A cluster of aspartates flanked by oily patches poses an awkward chemical problem: a binder has to cover nonpolar surface without stranding charges away from water. Such was the site on this target, a bacterial polymerase beta nucleotidyltransferase domain-containing protein, and the binder was an antibody Fv. All structures and binding effects here were computed, not measured.

Target: MGDPQERTEYINLLEQTLQHIVATLSCREDAERVSIFGSYARGRRDLLTDLDLLIIMRTERDFVDRLRLMYELLAGPVDMDLLCYTPEEFQALKESPFLRRILQEEVVLYEKKRL

Starting design: VH: EVQLVESGGGLVQPGGSLRLSCAASGFYLGIKIMNWVRQAPGKGLEWVGEIGAMQWGSTTHYAESVKGRFTISRDDSKNSLYLQMNSLKTEDTAVYYCARGRRRWGGGGFIYLGFDPWGQGTTVTVSS VL: DIVMTQTPLSLSVTPGQPASISCKSSQSLLSSNGYTDLNWVLQKPGQSPQRLIYEVSNRASGVPDRFSGSGSGTDFTLKISRVEAEDVGVYYCMQLLELRTFGQGTKLEIK

Predicted structure:
């Protein structure tokens, strides 16, 4: 149903899911940084809006395995795309054309003090 | 605004090649599943192929009718999707659409929610 | 390949009357995660396709509640409770379980 009430309910769901993500990850020892980018970070709020997240965490899991873990831990009933890098991977890739574009609009929601 | 705009269609002879482009705005194309769908004149929709999100390995899949002749790629720096079409046949004549795949996570995996949005299409005519 | 078969291929309906479109798949569309990956797509005259129904029965944004989807396994139905002039177009079912395939389409016209 695409009425104004459905739009409002979806926007609330996006916000609730994001709050859940930040609360969950900020309590973890292995989470270093959580950011949004894309349409939500630019302020878009409609039924085509999804959550695009950049997560930096310390882990020995390979790239795909950590994504499955993060989806199981964080997913809500909204469109959501996750990028999950270790600090070392992020440093190696942050100058890539893709990450440079993302970082231009990144909104950091949580950042752990470095150890 | 979330939008997809196709370009690169035209007239080409059988056996020729053509490269279609699809420019995305309002989202990052490289982290989504992206699709090509075509429609021959007076006919129905036919799925052509997909490219998966880069964080899941950018895996491509193709309809049997185009496998080996068509290649889907993307350029993340330009936020664009491409369809390289080689060894074109008259039956490849169609309007070609790009479309964003929608999905969510549940039940231990992805749940596929169709395509939204679709582009406006670009016309390919394969004729001698 | 999963083959999707629509019936009828053409409908001519008096305004205000109901319409029903059947879609049958060559194999069950129930996925291992317990969900059924069946969509309905509408293409209005001169327009790009648009998502109508996803996951069997969920209406996409902006779709009136006179549209409803139902079914399971291999048999699916799209119903329009009271057809209106703006409902003219071609309706496709689409499976997303194993790659993607469309039905042949059902053209809806007003009598």
């Amino acid at each position: 149903m695409g009425d104004p009430q459905e739009r409002t309910e979806y926007i609330n769901l996006l916000e609730q899911t994001l709050q859940h993500i930040v609360a969950t990850l900020s309590c973890r020892e292995d989470a270093e940084r959580v950011s949004i980018f894309g349409s939500y970070a630019r302020g878009r709020r409609d039924l085509l809006t999804d959550l695009d997240l950049l997560i930096i965490m310390r882990t020995e899991r390979d790239f795909v395995d950590r994504l499955r873990l993060m989806y199981e831990l964080l997913a809500g009933p909204v469109d959501m795309d996750l990028l999950c890098y270790t600090p070392e991977e992020f440093q190696a890739l942050k100058e890539s054309p893709f990450l440079r574009r993302i970082l231009q609009e990144e909104v950091v929601l949580y950042e752990k003090k470095r150890l | 605004e979330v939008q997809l705009v196709e370009s690169g269609g035209g007239l080409v002879q059988p056996g020729g090649s053509l490269r279609l482009s699809c420019a995305a705005s309002g989202f990052y194309l490289g982290i989504k599943i992206m699709n090509w769908v075509r429609q021959a004149p007076g006919k129905g929709l036919e799925w052509v192929g997909e490219i998966g999100a880069m964080q899941w390995g950018s895996t491509t899949h193709y309809a049997e009718s185009v496998k080996g002749r068509f290649t889907i790629s993307r350029d993340d720096s330009k936020n664009s999707l491409y369809l390289q079409m080689n060894s074109l046949k008259t039956e490849d004549t169609a309007v070609y659409y790009c479309a964003r795949g929608r999905r969510r996570w549940g039940g231990g995996g992805f749940i596929y929610l169709g395509f939204d949005p679709w582009g406006q299409g670009t016309t390919v005519t394969v004729s001698s | 390949d999963i083959v999707m078969t629509q019936t009828p291929l053409s409908l001519s309906v008096t305004p205000g009357q109901p319409a029903s479109i059947s879609c049958k798949s060559s194999q069950s569309l129930l996925s291992s995660n317990g969900y059924t990956d069946l969509n309905w797509v509408l293409q209005k005259p001169g327009q790009s396709p648009q998502r109508l129904i996803y996951e069997v029965s969920n209406r996409a944004s902006g779709v009136p509640d006179r549209f409803s989807g139902s079914g399971s396994g291999t048999d699916f139905t799209l119903k329009i409770s009271r057809v209106e002039a703006e409902d003219v177009g071609v309706y496709y079912c689409m499976q997303l379980l194993e790659l993607r395939t469309f039905g042949q389409g059902t053209k809806l016209e007003i009598k």

H: and L: mark the antibody's heavy and light chains, each numbered sequentially. Residues without a prefix belong to the target.

Trial 1 made H:Ile31→Arg + H:Lys32→His in CDR-H1. The isoleucine lay against Phe37, Leu83 and Phe98, while the lysine formed salt bridges with Asp50, Asp52 and Asp81. In short, predicted binding was far worse. No reliable pose emerged, but adding charge to an oily patch and withdrawing it from the aspartates could both have hurt.

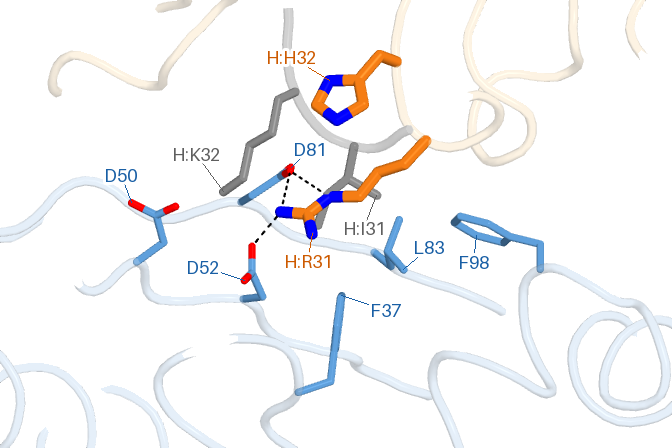
H:Ile31→Arg + H:Lys32→His near Phe37, Asp52 and Asp81, with old side chains gray, new ones orange and target residues blue. Throughout, dashed lines are the polar contacts of just the one model drawn; the discussion ignores those that don't recur across predictions.

Trial 2 combined H:Gly30→Ala + H:Asp116→Val + L:Leu96→Val. Only the aspartate, in CDR-H3, had reached the target, grazing Leu48. Following these changes, predicted binding was enhanced, and this design became the current lead. H:Ala30 brushed Phe98 and H:Val116 still grazed Leu48, while H:Tyr28 lost a hydrogen bond to Arg101's backbone. These contacts did not explain the gain.

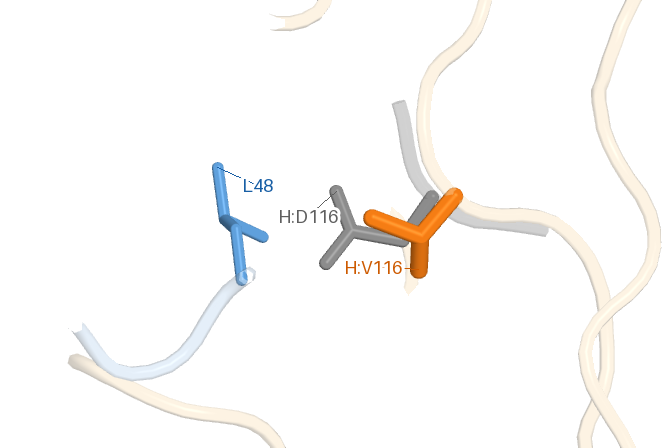
H:Asp116→Val beside Leu48.

Trial 3 tried H:Ala53→Ser + H:Trp56→Tyr in CDR-H2. The alanine had no steady contact, whereas the tryptophan covered Val64, Leu67, Arg68 and Tyr71 on a helix. When it came to this pair, modelled binding got worse. The tyrosine hydrogen-bonded to Asp79 instead, probably a poor trade for that packing.

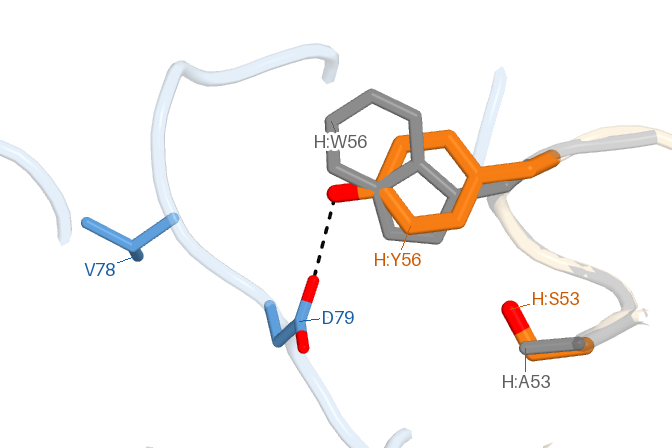
H:Ala53→Ser + H:Trp56→Tyr near Val78 and Asp79, with the old binder overlaid on the new pose.

Trial 4 made H:Ala53→Ser + H:Trp56→Tyr + H:Phe115→Leu, adding a CDR-H3 position with no steady contact. Once these were made, the predicted interaction was severely undermined. None of the new residues engaged the target. The leucine apparently deepened the loss, perhaps by altering loop support.

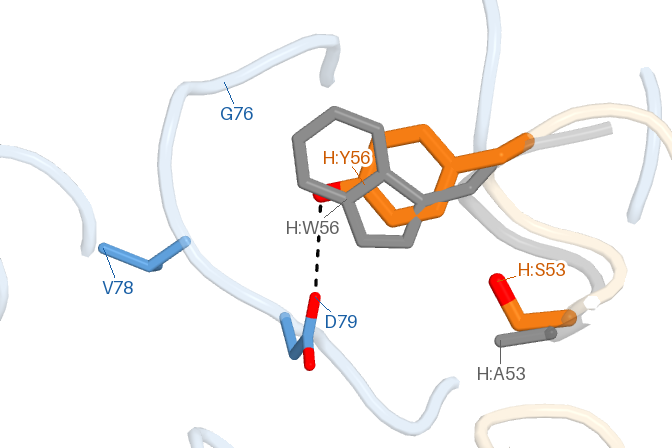
H:Ala53→Ser + H:Trp56→Tyr near Gly76, Val78 and Asp79, with the old binder overlaid on the new pose.

Trial 5 introduced H:Gln55→Ile + H:Trp56→Met. The glutamine had touched Phe63, Leu67 and Leu83, beside the tryptophan's patch. In a word, the prediction was worse. The isoleucine missed Leu83 and the methionine found no steady partner, suggesting that nonpolar character alone could not replace fit.

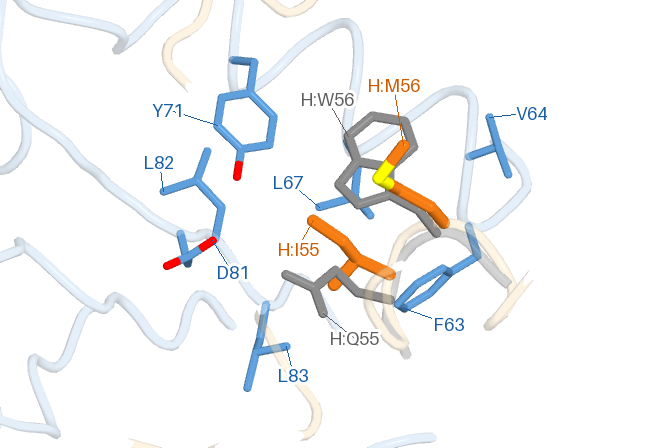
H:Gln55→Ile + H:Trp56→Met near Phe63, Leu67 and Leu83.

Trial 6 paired H:Tyr28→Lys + H:Arg100→Ser. The tyrosine nestled among Phe37, Gly38, Phe98, Arg101 and Ile102 and hydrogen-bonded to Glu105; the arginine skimmed Leu48 and Asp50. Following the swap, predicted binding was sharply reduced. The lysine bridged to Glu105 but gave up most of the packing and approached the positive Arg42. The serine made no steady contact, and H:Arg103 lost its bridge to Asp81. Uncovering nonpolar surface likely contributed.

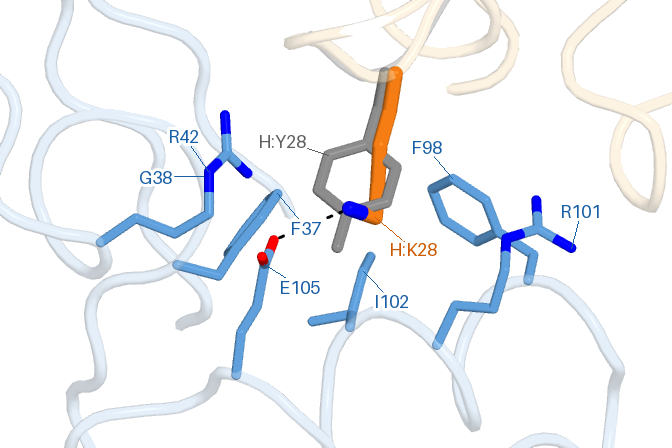
H:Tyr28→Lys among Arg42, Phe98, Arg101 and Glu105.

Trial 7, H:Lys32→His + H:Gln55→Met + H:Trp56→Asp, changed the aspartates' partner and two residues on the Leu67 patch. As for modelled binding, it got far worse. The methionine reached Leu67 and Tyr71, but the histidine only grazed Asp81 and the new aspartate engaged nothing. Histidine, being mostly uncharged, probably could not replace lysine, though the missing tryptophan confounded that reading.

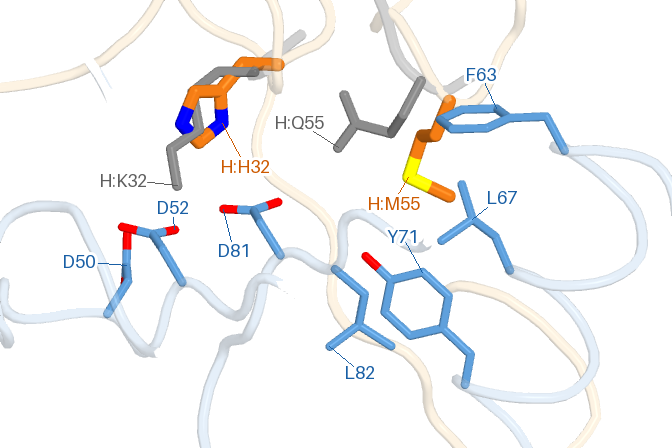
H:Lys32→His + H:Gln55→Met near Asp50, Asp52, Leu67 and Asp81.

Trial 8 made H:Ala30→Gly + H:Trp56→Tyr, where the alanine had brushed Phe98 and the tryptophan spanned its helix. With both in place, the predicted interaction was badly weakened. The tyrosine kept Val64 and Leu67 but missed Arg68 and Tyr71. The glycine left Phe98 and may have loosened its loop.

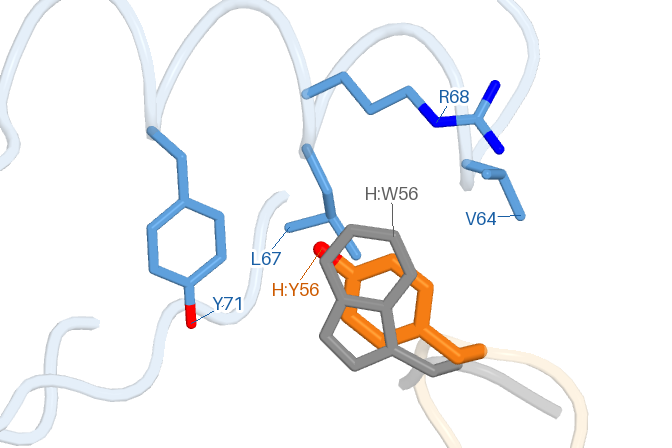
H:Trp56→Tyr beside Val64, Leu67, Arg68 and Tyr71.

Trial 9, H:Trp56→Phe + L:Asn33→Ser, changed the same helix contact and a CDR-L1 residue with no steady partner. Summed up in a word, the prediction was neutral, and the current lead stayed. Phenylalanine held Leu67 and Tyr71, hinting that a ring without tyrosine's polar hydroxyl could suffice.

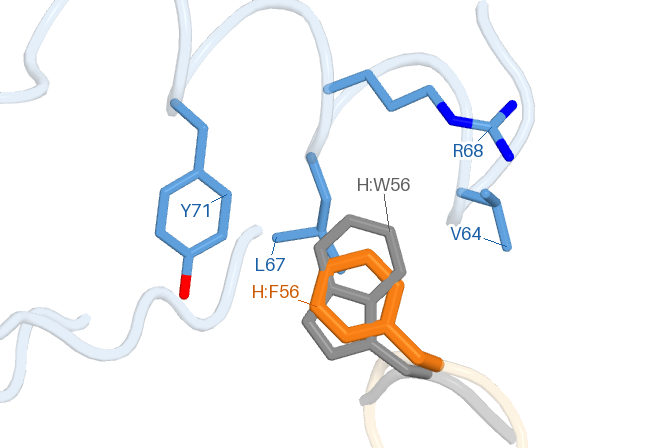
H:Trp56→Phe beside Leu67 and Tyr71.

Trial 10 tried H:Phe110→Trp + H:Phe115→Leu in CDR-H3, where only the former position touched the target, at Tyr71. Following these changes, predicted binding was essentially unaltered, and neither was kept. The larger ring still met only Tyr71. H:Arg102 gained hydrogen bonds to Tyr10 and Leu47's backbone, possibly offsetting H:Arg103's lost bridge to Asp81.

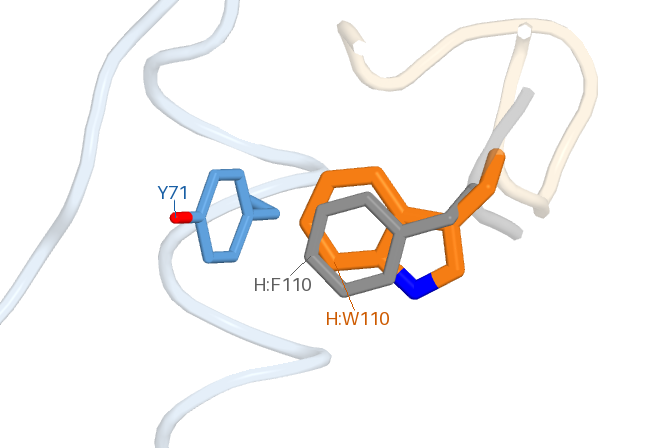
H:Phe110→Trp beside Tyr71.

Trial 11 combined H:Trp56→Phe + H:Trp105→Tyr + H:Phe110→Trp. All three old rings touched Tyr71; H:Trp105 also covered Arg68, Glu72 and Ala75, hydrogen-bonding to Glu72. When it came to this trio, modelled binding got worse. The tyrosine kept the hydrogen bond but lost Arg68 and Ala75. Its smaller footprint was the likeliest cause, since the other changes had appeared in neutral trials.

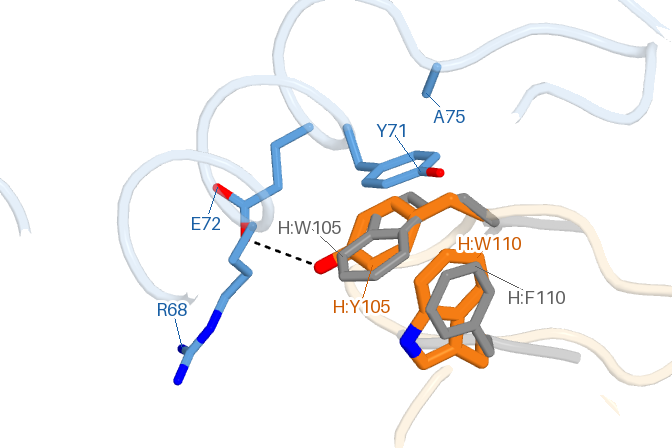
H:Trp105→Tyr + H:Phe110→Trp near Arg68, Tyr71, Glu72 and Ala75.

Trial 12 made H:Tyr28→Met + H:Met54→Val + L:Ser61→Asp. Both heavy-chain residues had touched Phe98, and the serine rested on Leu47. Once these were made, the predicted interaction was roughly preserved, leaving the current lead in place. Those contacts survived, and H:Met28 also retained Arg101 and Ile102, suggesting that the hydrogen bond to Glu105 was dispensable.

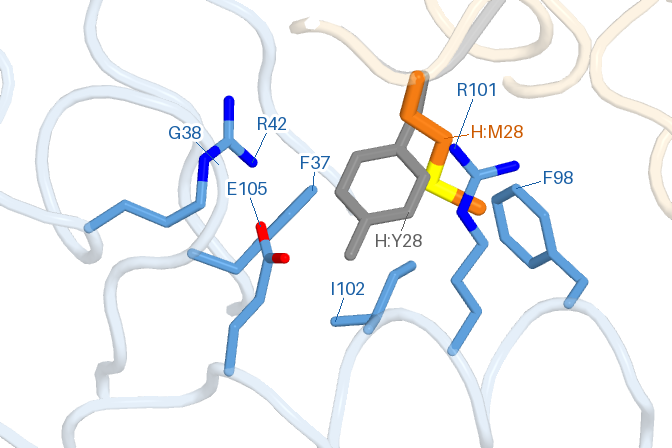
H:Tyr28→Met among Phe98, Arg101, Ile102 and Glu105.

Trial 13 paired H:Met54→Gln + H:Trp105→Tyr, at contacts with Phe98 and the Tyr71 helix respectively. The computed verdict, in a word, was worse. Glutamine still met Phe98, while tyrosine lost Arg68 and the hydrogen bond to Glu72. Either the smaller ring or a polar amide against Phe98 could have been responsible.

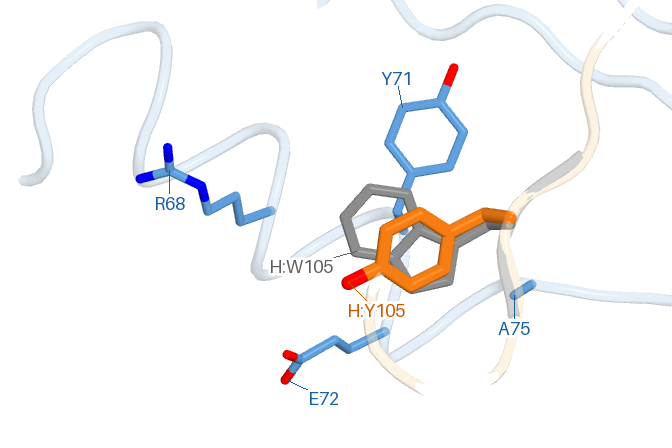
H:Trp105→Tyr beside Arg68, Tyr71 and Glu72.

Trial 14 introduced H:Ile31→Val + H:Arg102→Val. In the current lead, the isoleucine touched Phe37, Asp52 and Phe98, and the arginine bridged to Asp79. Following the changes, predicted binding was greatly reduced. H:Val31 lay against Asp81, Leu83 and Phe98, while H:Val102 merely skimmed Asp79. Losing the salt bridge plausibly mattered, although it was not tested alone.

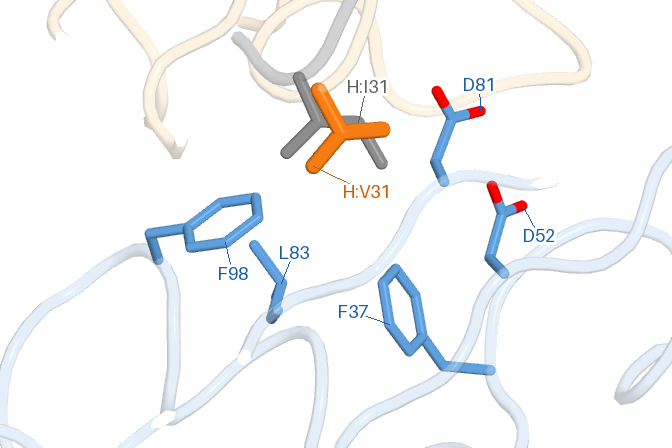
H:Ile31→Val among Phe37, Asp81, Leu83 and Phe98.

Trial 15, H:Tyr28→Leu + H:Trp56→Ile + H:Gly108→Trp, replaced the rings on the Phe98 and Leu67 patches and a glycine grazing Arg68 and Glu72. Here, modelled binding got far worse. Leucine kept Phe98, Arg101 and Ile102, but isoleucine scarcely reached Val64 and the new tryptophan found no partner. H:Trp105 also lost its hydrogen bond, pointing to a poorer grip on the helix.

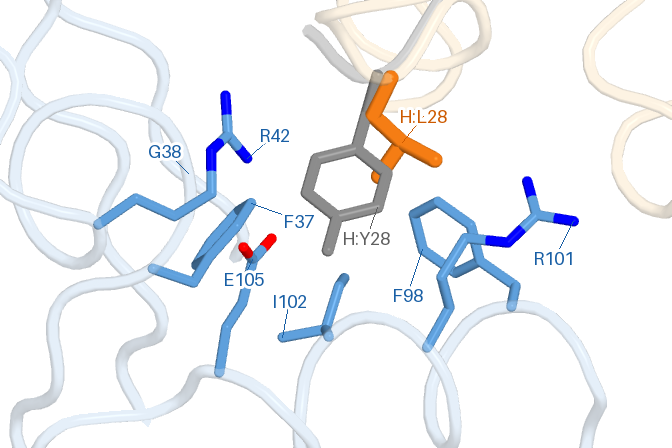
H:Tyr28→Leu among Phe98, Arg101 and Ile102.

Trial 16 made H:Tyr28→Arg + H:Ile31→Met + H:Arg100→Asn. The first two residues had shared Phe37 and Phe98; the third skimmed Leu48 and Asp50. With these in place, the predicted interaction was about preserved, and the current lead stood. Unlike the earlier lysine, H:Arg28 held Phe98 and Ile102 and hydrogen-bonded to Phe98's backbone, perhaps offsetting repulsion from Arg101. The methionine covered Phe37, Asp81, Leu83 and Phe98, while the asparagine had no steady contact.

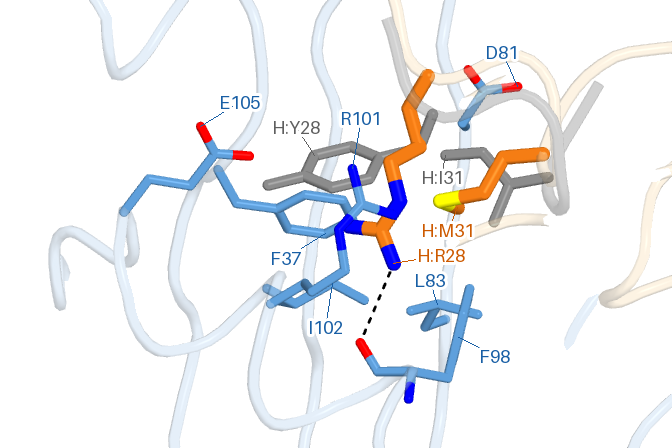
H:Tyr28→Arg + H:Ile31→Met near Phe37, Phe98 and Arg101.

Trial 17 paired H:Gly26→Gln + L:Ser61→Tyr. The glycine's backbone hydrogen-bonded to Arg42, and the CDR-L2 serine touched Leu47. In a word, predicted binding was better, and both changes were kept. Glutamine retained the backbone bond and added a hydrogen bond to Arg44, while tyrosine spread across Glu6, Tyr10 and Leu47. Either extension of an existing contact might have supplied the gain.

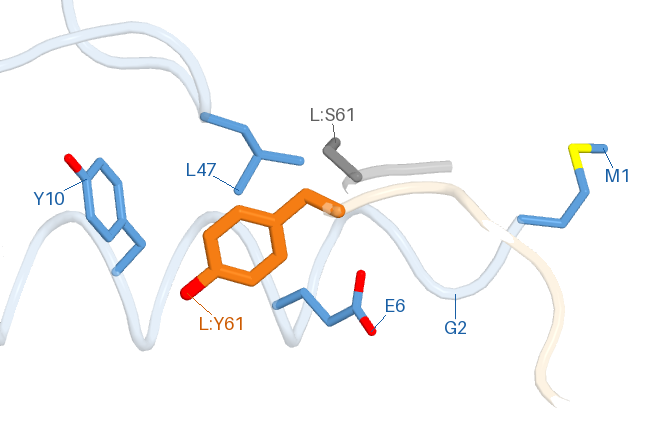
L:Ser61→Tyr beside Glu6, Tyr10 and Leu47.

That design was the best overall, predicted to bind far better than the start. It carried H:Gly26→Gln + H:Gly30→Ala + H:Asp116→Val + L:Ser61→Tyr + L:Leu96→Val.

Final design: VH: EVQLVESGGGLVQPGGSLRLSCAASQFYLAIKIMNWVRQAPGKGLEWVGEIGAMQWGSTTHYAESVKGRFTISRDDSKNSLYLQMNSLKTEDTAVYYCARGRRRWGGGGFIYLGFVPWGQGTTVTVSS VL: DIVMTQTPLSLSVTPGQPASISCKSSQSLLSSNGYTDLNWVLQKPGQSPQRLIYEVSNRAYGVPDRFSGSGSGTDFTLKISRVEAEDVGVYYCMQVLELRTFGQGTKLEIK

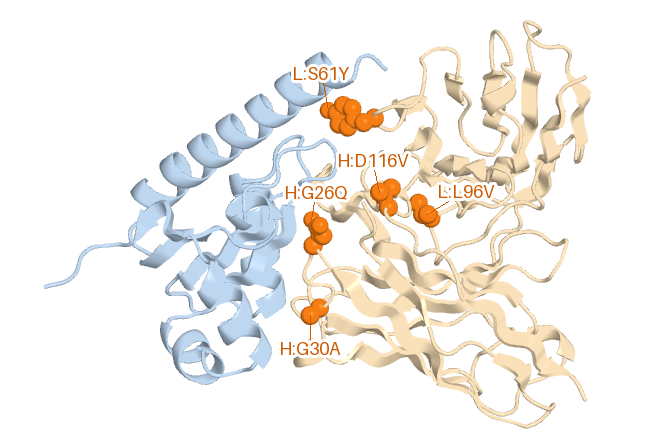
The final complex, with the target pale blue, the binder pale orange and side chains differing from the start as orange spheres.

The predictions favored positive side chains facing the aspartates, notably H:Lys32 and H:Arg102, supported by H:Arg100 and H:Arg103. Along the Tyr71 helix they favored aromatic rings: tryptophan at H:105, and tryptophan or phenylalanine at H:56 and H:110. Around Phe98 they favored sustained packing from H:Tyr28 and H:Ile31, though some long substitutes were tolerated. Further out, the preferred design offered a hydrogen-bonding glutamine at H:26 and a broad tyrosine at L:61.

Because changes came in groups, individual blame remained uncertain. Still, the predictions argued against removing the charge at H:32 or H:102, shrinking H:Trp105, or placing tyrosine or a nonaromatic side chain at H:56.